# Mutating a nanobody against a Dictyostelium phosphatase

The target was DDB_G0283417, a probable dual specificity protein phosphatase from Dictyostelium. The site lay where a helical surface and its neighboring loops meet a stretch of strand, and it mixed hydrophobic side chains with polar ones and exposed backbone.

Target sequence, possibly one domain of the protein: MVNLEELSLKRNNMKRTETTFTDISGKRYQVANINEENSESNRIELNRTSGFVIDTKPDDLSHKIEIIIPQSILNNNNNNYESINLYIGSQDAAFNKLDLQLKNIKSILNVGIGINNLFTKENSDINDGFIINYCNVEIFDDVNFNIIEKFDKCFEFIDSNIGGVENNGILVHCNAGVSRSATILISYLMKKLKIPLSLSLEILKSSRPQCKPNQGFLKQLEIFEKELLF

Starting binder, a 117-residue nanobody: QVQLQESGGGLVQPGGSLRLSCAASGSTISSSSVGWYRQAPGKQREPVAISLSDGELYYAEPVKGRFTISRDNAQNKVYLQMNSLKPEDTAVYYCWLFSPSLRLMSWGQGTQVTVSS

Folding the sequences together gives this model.
Amino acid sequence: MVNLEELSLKRNNMKRTETTFTDISGKRYQVANINEENSESNRIELNRTSGFVIDTKPDDLSHKIEIIIPQSILNNNNNNYESINLYIGSQDAAFNKLDLQLKNIKSILNVGIGINNLFTKENSDINDGFIINYCNVEIFDDVNFNIIEKFDKCFEFIDSNIGGVENNGILVHCNAGVSRSATILISYLMKKLKIPLSLSLEILKSSRPQCKPNQGFLKQLEIFEKELLF
Amino acid sequence: QVQLQESGGGLVQPGGSLRLSCAASGSTISSSSVGWYRQAPGKQREPVAISLSDGELYYAEPVKGRFTISRDNAQNKVYLQMNSLKPEDTAVYYCWLFSPSLRLMSWGQGTQVTVSS
């Protein structure tokens, strides 16, 4: 007969090995290891997601939107081209310090709900001095949410923080990097480039194919398209 | 490395016509979206005509019925036929291309169109 103290010690000595994957909506699934009994890490959705234990790569890399604009369009008598250093991703991309550094991302527009900003000035000591300039605009992924109302604040932040001498990058993210952040970037490209919605969506999907604004956001993007006077 | 080379600009009298040409290299126009913008002195750039990769066409309201965008896929060229030109059409005209396969939007250097008597 195994005593209760011995069972407790065996359970405590077992390292929980997490198999983590992120679906297209950005929802994270965790697979409990063997002998998990009352873990609140929660075994939800594993069977839902193909019914297998799948160790998939987290969606923790941002995707660059490849746009090169001649300086003559931005300024008089320009013969140079400027790359727009603009990225989209999930909350996991916003947490990936190495990826942010590699891409020279200095600013993050956080349009998700309940997502902490990790690389603040207050946390710089534990992040080896790595500091990101944040703007938080809370957007619910809800077909009835008025996202057009948020566009101007988001556009001002993007325009104020992108480029410059150091070619500073900006990441726009939400929870999953599929609907909210996609909608902000689609509308930004429509306004910045003065292109139709269908082309802006094609540009964004070429960089991050899982982008899919919710149906209410698509209707609002159609309204915005008409406001831009094509 | 997508390169766009515009030609066909110049000075023309009101009521006249011009045909702008844009030769593309580094990407095929048949699988791309293409278009024309213009920018007059002291004004923001504005779209003129857009031909999406699926064949859908867009024209700005001031040029509708007067301008026509077209493609020659065999020569990899985009055209803008401009008829019934007006002084307000005076601008630098830019060709652009978006290649989904290269994930890249590129722009030409522009060609000057001047409509004046």

Numbering runs sequentially along each chain and follows no antibody scheme. All structures here were modeled, and every binding outcome is a prediction from the modeled interface, with nothing measured.

In the starting model, the nanobody's framework met the target's loops. Binder Y37, Q44, R45 and P47 gathered around target K194, and binder W107 rested on target P70 and I73. From CDR2, I50 and Y58 covered target P196. CDR3 reached both the helical surface, around target L199 to S206, and the strand at target I68.

A script chose the mutations. Each variant was built on the best design so far, the incumbent, and compared with it. Mutations were carried forward only when a variant displaced the incumbent.

## Y58G

When Y58G was introduced into the starting design, predicted binding declined sharply. The CDR2 tyrosine had packed against target P196, a common pairing in which an aromatic face covers a proline ring. With glycine there, the model could not place the binder reliably, so there were no new contacts to read. Losing that cover was a plausible cause, and the added backbone flexibility may have contributed.

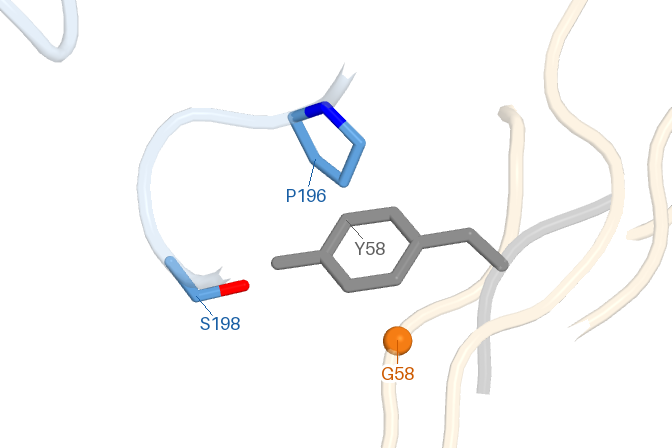
Y58G near target P196 and S198, with the old side chain in gray, the new residue in orange and target residues in blue. Here and below, any dashes link polar atoms that lie close in one sampled model; the text counts only contacts that most of the models share.

## W96Y

Predicted binding strength for the W96Y variant was far lower than for the incumbent. W96, at the base of CDR3, had leaned on target L199, and the tyrosine version yielded no trustworthy complex. Tyrosine is still aromatic, but it is smaller and ends in a polar hydroxyl. The leucine may have needed the broader surface of tryptophan.

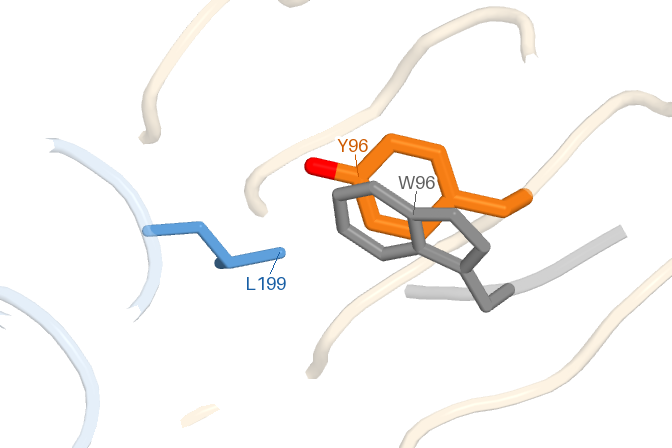
W96Y beside target L199.

## I50K

The consequence of I50K was a large drop in predicted binding. In CDR2, I50 had shared target P196 with binder Y58. The lysine variant had no dependable binding position. Putting a charge into a nonpolar contact is usually costly, and the positive charge of nearby target K194 may have made it less welcome still.

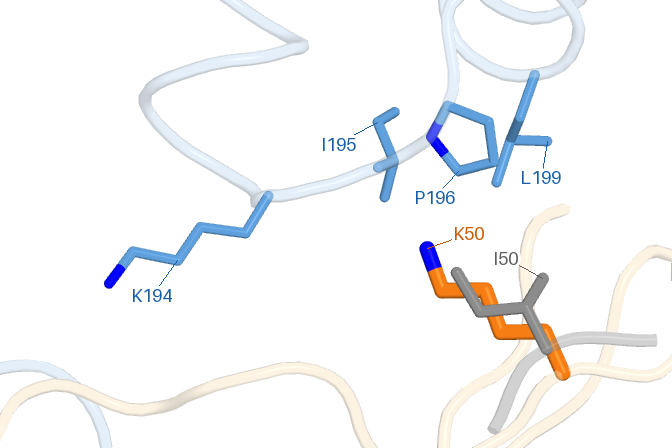
I50K laid onto the earlier design's pose, with target K194, I195, P196 and L199.

## L104Y

With L104Y in the incumbent, modeled binding declined. The CDR3 leucine had packed on target I68. Tyrosine kept that contact and reached target Y81, which it both packed against and hydrogen-bonded to. Elsewhere, binder S33 and S53 gained hydrogen bonds to target E202.

These gains did not explain the decline, a useful warning against judging a design by its added contacts.

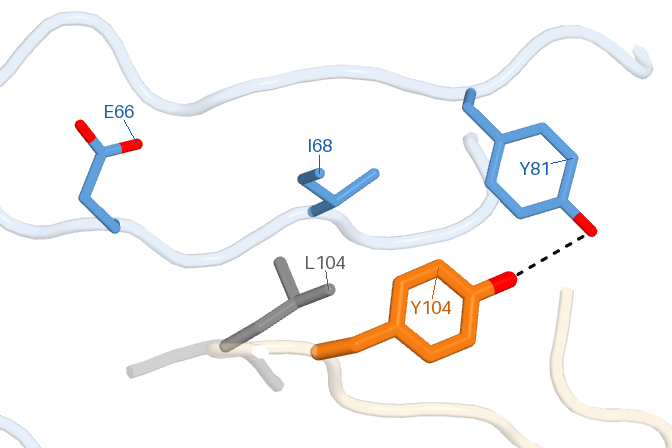
L104Y among target E66, I68 and Y81.

## Y59L

Binding for the Y59L variant was predicted to be about level with the incumbent. This CDR2 position only grazed target F230, whether it held tyrosine or leucine. Although it sat next to Y58 in sequence, it seemed to contribute little to the interface. The starting design remained the incumbent.

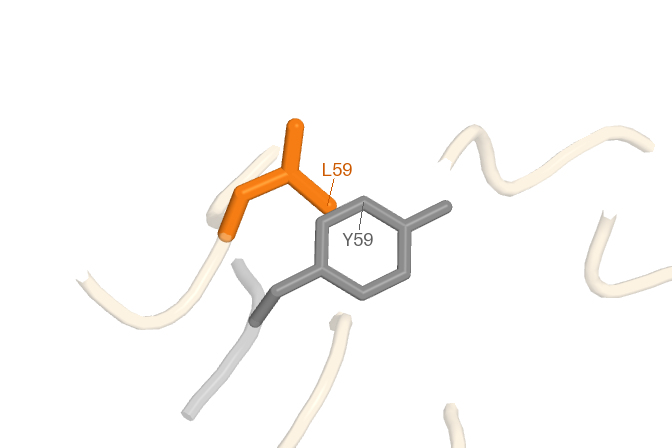
Y59L, with no target residue close enough to be drawn.

## Y58N + P100K

For Y58N + P100K, the computed result was weaker binding. Asparagine at 58 barely reached target P196, where tyrosine had packed. In CDR3, P100 had only brushed target E202 and S206, whereas lysine packed on E202 and formed a salt bridge with it. The hydrogen bonds from binder S33 and S53 to E202 appeared again.

The two mutations could not be judged separately. Still, the result fitted the idea that a new charge pair did not make up for uncovering the target's proline.

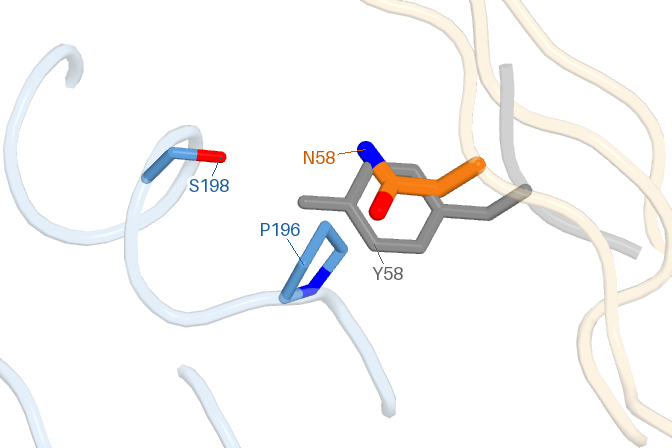
Y58N near target P196 and S198.

## L52T

Once L52T was introduced, predicted binding fell. L52, in CDR2, had lightly touched target S198 and L199, and threonine kept only the slight contact with S198. Binder Y58 gained a hydrogen bond to S198, and binder S33 and S53 bonded to target E202, while binder R103 stopped packing on target S206.

A shorter, more polar side chain may have been a poor neighbor for L199, though the original contact was faint enough to leave this uncertain.

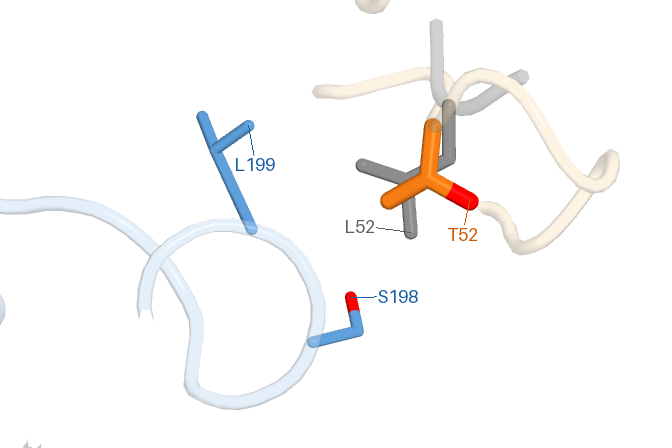
L52T beside target S198 and L199.

## Y58V

The Y58V variant's modeled binding strength was lower than the incumbent's. Valine lost the packing on target P196 and merely skimmed target S198. Binder R45 also lost its backbone hydrogen bond to target K194, and binder R103 its packing on target S206, although the two serines again bonded to target E202.

Read alongside glycine and asparagine, valine suggested that hydrophobicity alone was insufficient at 58. The position seemed to need the reach and flat face of a ring.

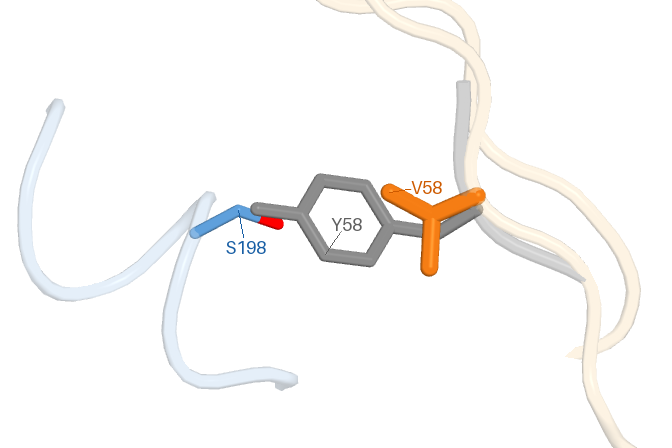
Y58V near target S198, with the old binder laid onto the new pose.

## F98E

F98E had a steep cost in predicted binding. F98, in CDR3, had lain against target L199, E202 and I203, in the middle of the helical surface. With glutamate, the model gave no convincing arrangement of the two proteins. The mutation removed a ring from between hydrophobic side chains and brought a negative charge close to E202, either of which could have hurt.

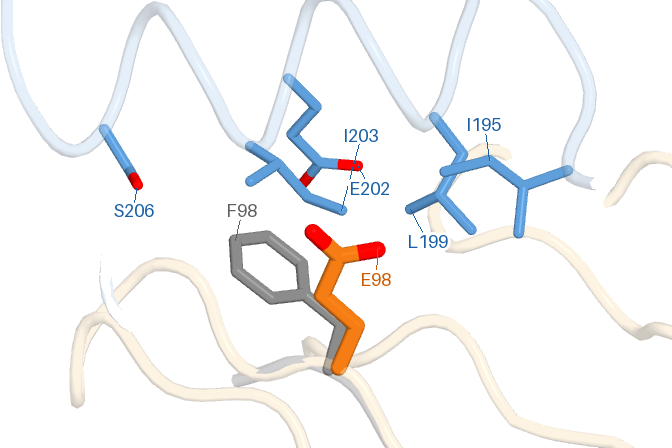
F98E laid onto the earlier design's pose, with target I195, L199, E202, I203 and S206.

## P100T + R103N

When P100T + R103N went into the incumbent's CDR3, computed binding declined. Threonine at 100 stayed marginal, just touching target E202. R103 had packed on target S206 and hydrogen-bonded to its backbone. Asparagine packed on target E66 and S206 and hydrogen-bonded to S206 and S207. The serine bonds to E202 returned, and binder R45 lost its backbone bond to target K194.

The new polar contacts looked reasonable and did not account for the result. Removing proline may have loosened the loop, but neither mutation was tested alone.

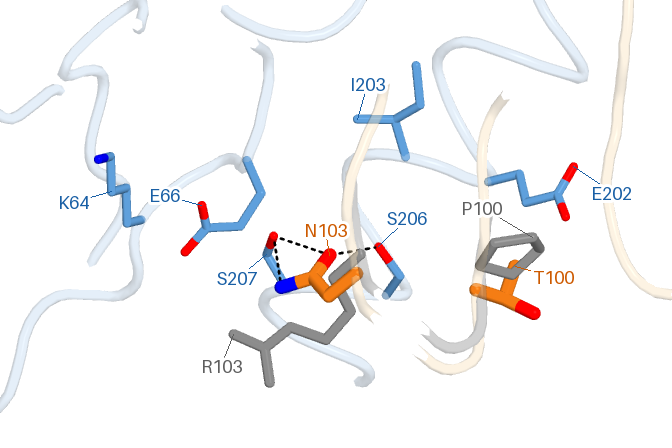
P100T + R103N with target K64, E66, E202, I203, S206 and S207.

## L52I

Predicted binding strength for the L52I variant was far higher than for the incumbent. The contacts offered little explanation. Isoleucine, like leucine, only brushed target S198 and L199, and binder R103 lost its hydrogen bond to the backbone of target S206.

Isoleucine branches closer to the backbone and may have steadied CDR2. Threonine branches there too and had fared worse, so any such benefit presumably also required a larger, fully nonpolar side chain. L52I was carried forward in the new incumbent.

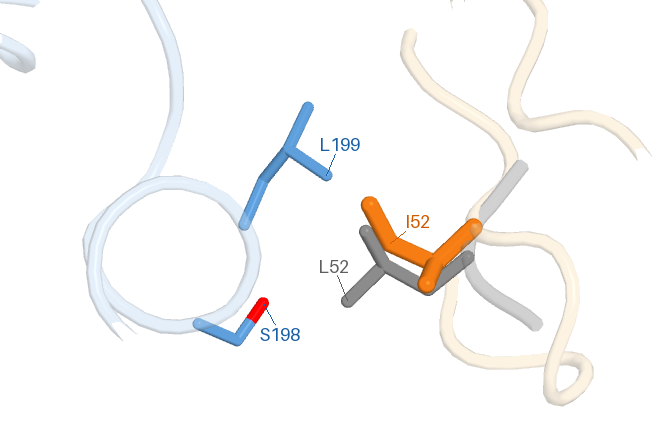
L52I beside target S198 and L199.

## I50L + R103I

Adding I50L + R103I to the L52I design improved predicted binding further. Leucine at 50 packed on target P196 as isoleucine had, preserving the nonpolar character that lysine had removed. In the L52I model, R103 had packed on target E66 and made a backbone-to-backbone hydrogen bond with target I68. Isoleucine at 103 instead packed on target S206 and S207.

A compact nonpolar group may have fitted against those small serines better than arginine or asparagine did, but the gain could not be assigned to either mutation. Both were kept, and this variant became the incumbent.

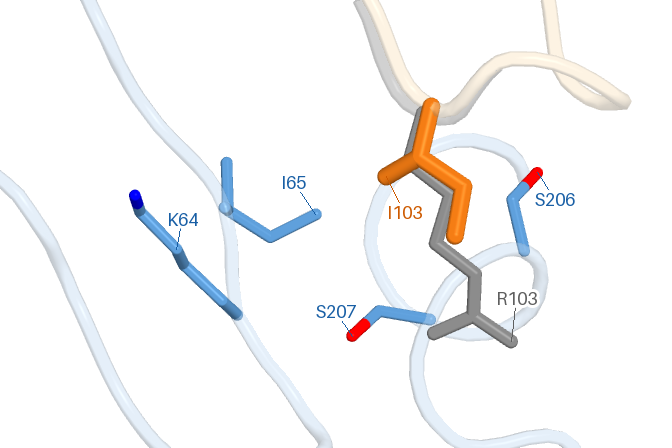
R103I with target K64, I65, S206 and S207, the old binder laid onto the new pose.

## S33M + F98N

With S33M + F98N introduced, modeled binding declined steeply. In the incumbent, S33 in CDR1 hydrogen-bonded to target E202, and F98 now packed on target I203 and S206. The variant could not be positioned with any confidence. Methionine lacks serine's hydroxyl, and asparagine is a small, polar substitute for a phenyl ring, so either change could have been responsible.

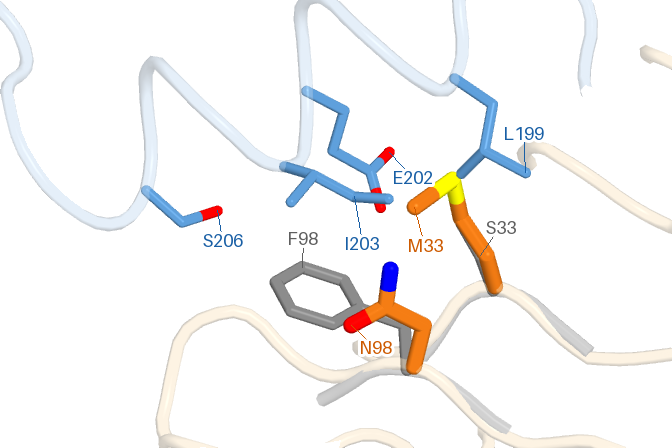
S33M + F98N laid onto the earlier design's pose, with target L199, E202, I203 and S206.

## F98R + P100S

The F98R + P100S variant was predicted to bind far more weakly than the incumbent. It gave up both the ring against target I203 and S206 and the proline that by then packed on target E202. No reliable complex emerged. Arginine might in principle have paired with E202, but it was probably a poor match for I203. The serine's share of the loss remained unknown.

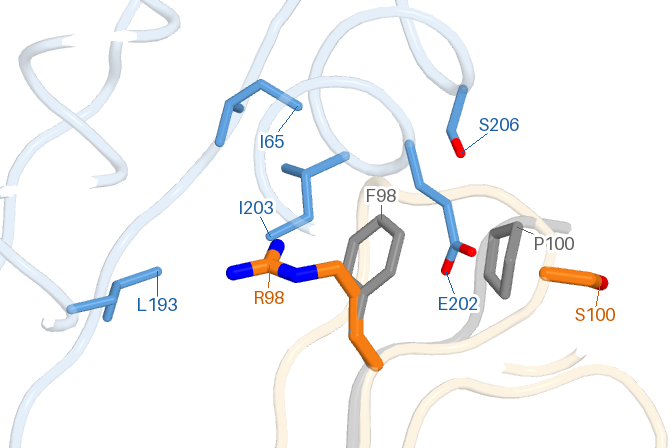
F98R + P100S laid onto the earlier design's pose, with target I65, L193, E202, I203 and S206.

## F98V

For F98V alone, the expected effect on binding was a large loss. Valine kept the position nonpolar, yet the model left the binder's placement uncertain. Such a short side chain probably could not span target I203 and S206 as phenylalanine had, which suggested that charge and polarity were only part of the trouble at 98.

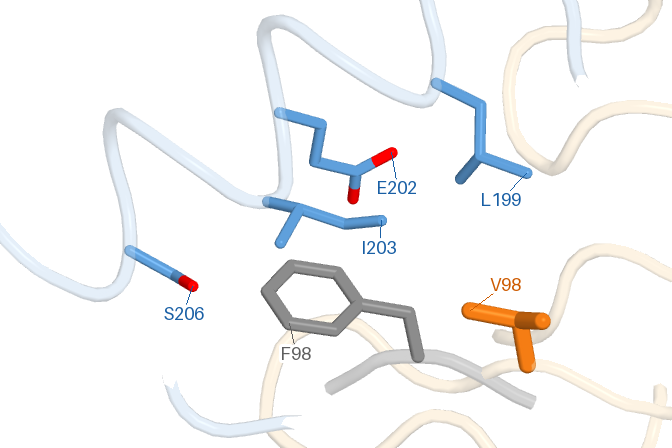
F98V facing target L199, E202, I203 and S206.

## F98L

When F98L was introduced into the incumbent, predicted binding declined sharply. Leucine is closer to phenylalanine in size, but it too produced no credible pose to replace the packing on target I203 and S206. Every variant lacking F98 had fared much worse, pointing to a need for the ring's size and flat shape.

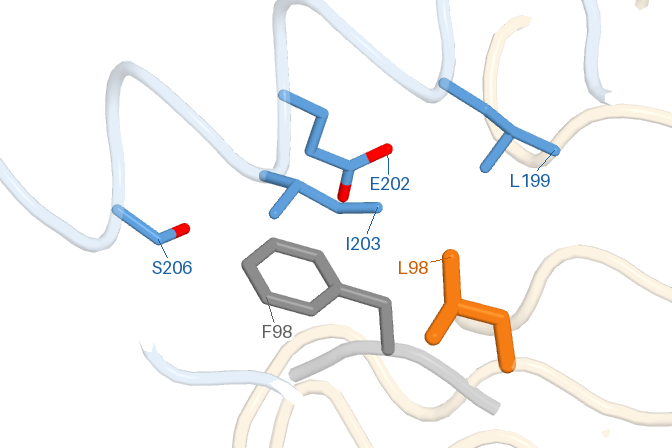
F98L facing target L199, E202, I203 and S206.

## The overall best design

The best design carried I50L + L52I + R103I. It had a confidently modeled interface and was predicted to bind far better than the starting nanobody.

Final sequence: QVQLQESGGGLVQPGGSLRLSCAASGSTISSSSVGWYRQAPGKQREPVALSISDGELYYAEPVKGRFTISRDNAQNKVYLQMNSLKPEDTAVYYCWLFSPSLILMSWGQGTQVTVSS

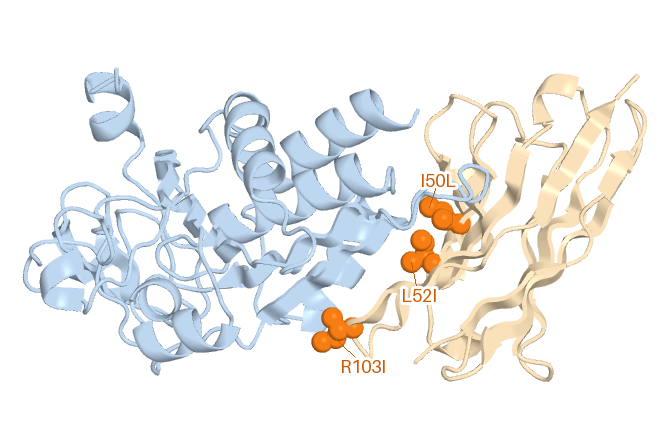
The whole final complex, with the target in pale blue, the binder in pale orange and side chains that differ from the start as orange spheres.

## What this target wants from a binder

The predictions favored a nonpolar center built on aromatic side chains: binder Y58 over target P196, W96 against target L199, and F98 on target I203 and S206. Each was costly to replace, even with fairly similar residues such as tyrosine at 96 or leucine at 98.

Around those rings, they favored aliphatic side chains. Isoleucine at 52, which packed on target L199 in the final model, was the only improvement traced to a single mutation. Leucine at 50 and isoleucine at 103 were supported as a pair.

Polar contacts lined the rim of the final model. Binder S33 and S53 hydrogen-bonded to target E202, E56 and Y58 to target S198, and Q44 to target K194. Binder Y37 and W107 bonded to the target backbone at L193 and I68, respectively. Most of these contacts were never tested individually.

The predictions argued against charge at 50 or 98, smaller side chains at the aromatic positions, threonine at 52 and tyrosine at 104. They also gave no reason to trade packing for extra hydrogen bonds or a salt bridge, since those repeatedly appeared in variants predicted to bind more weakly.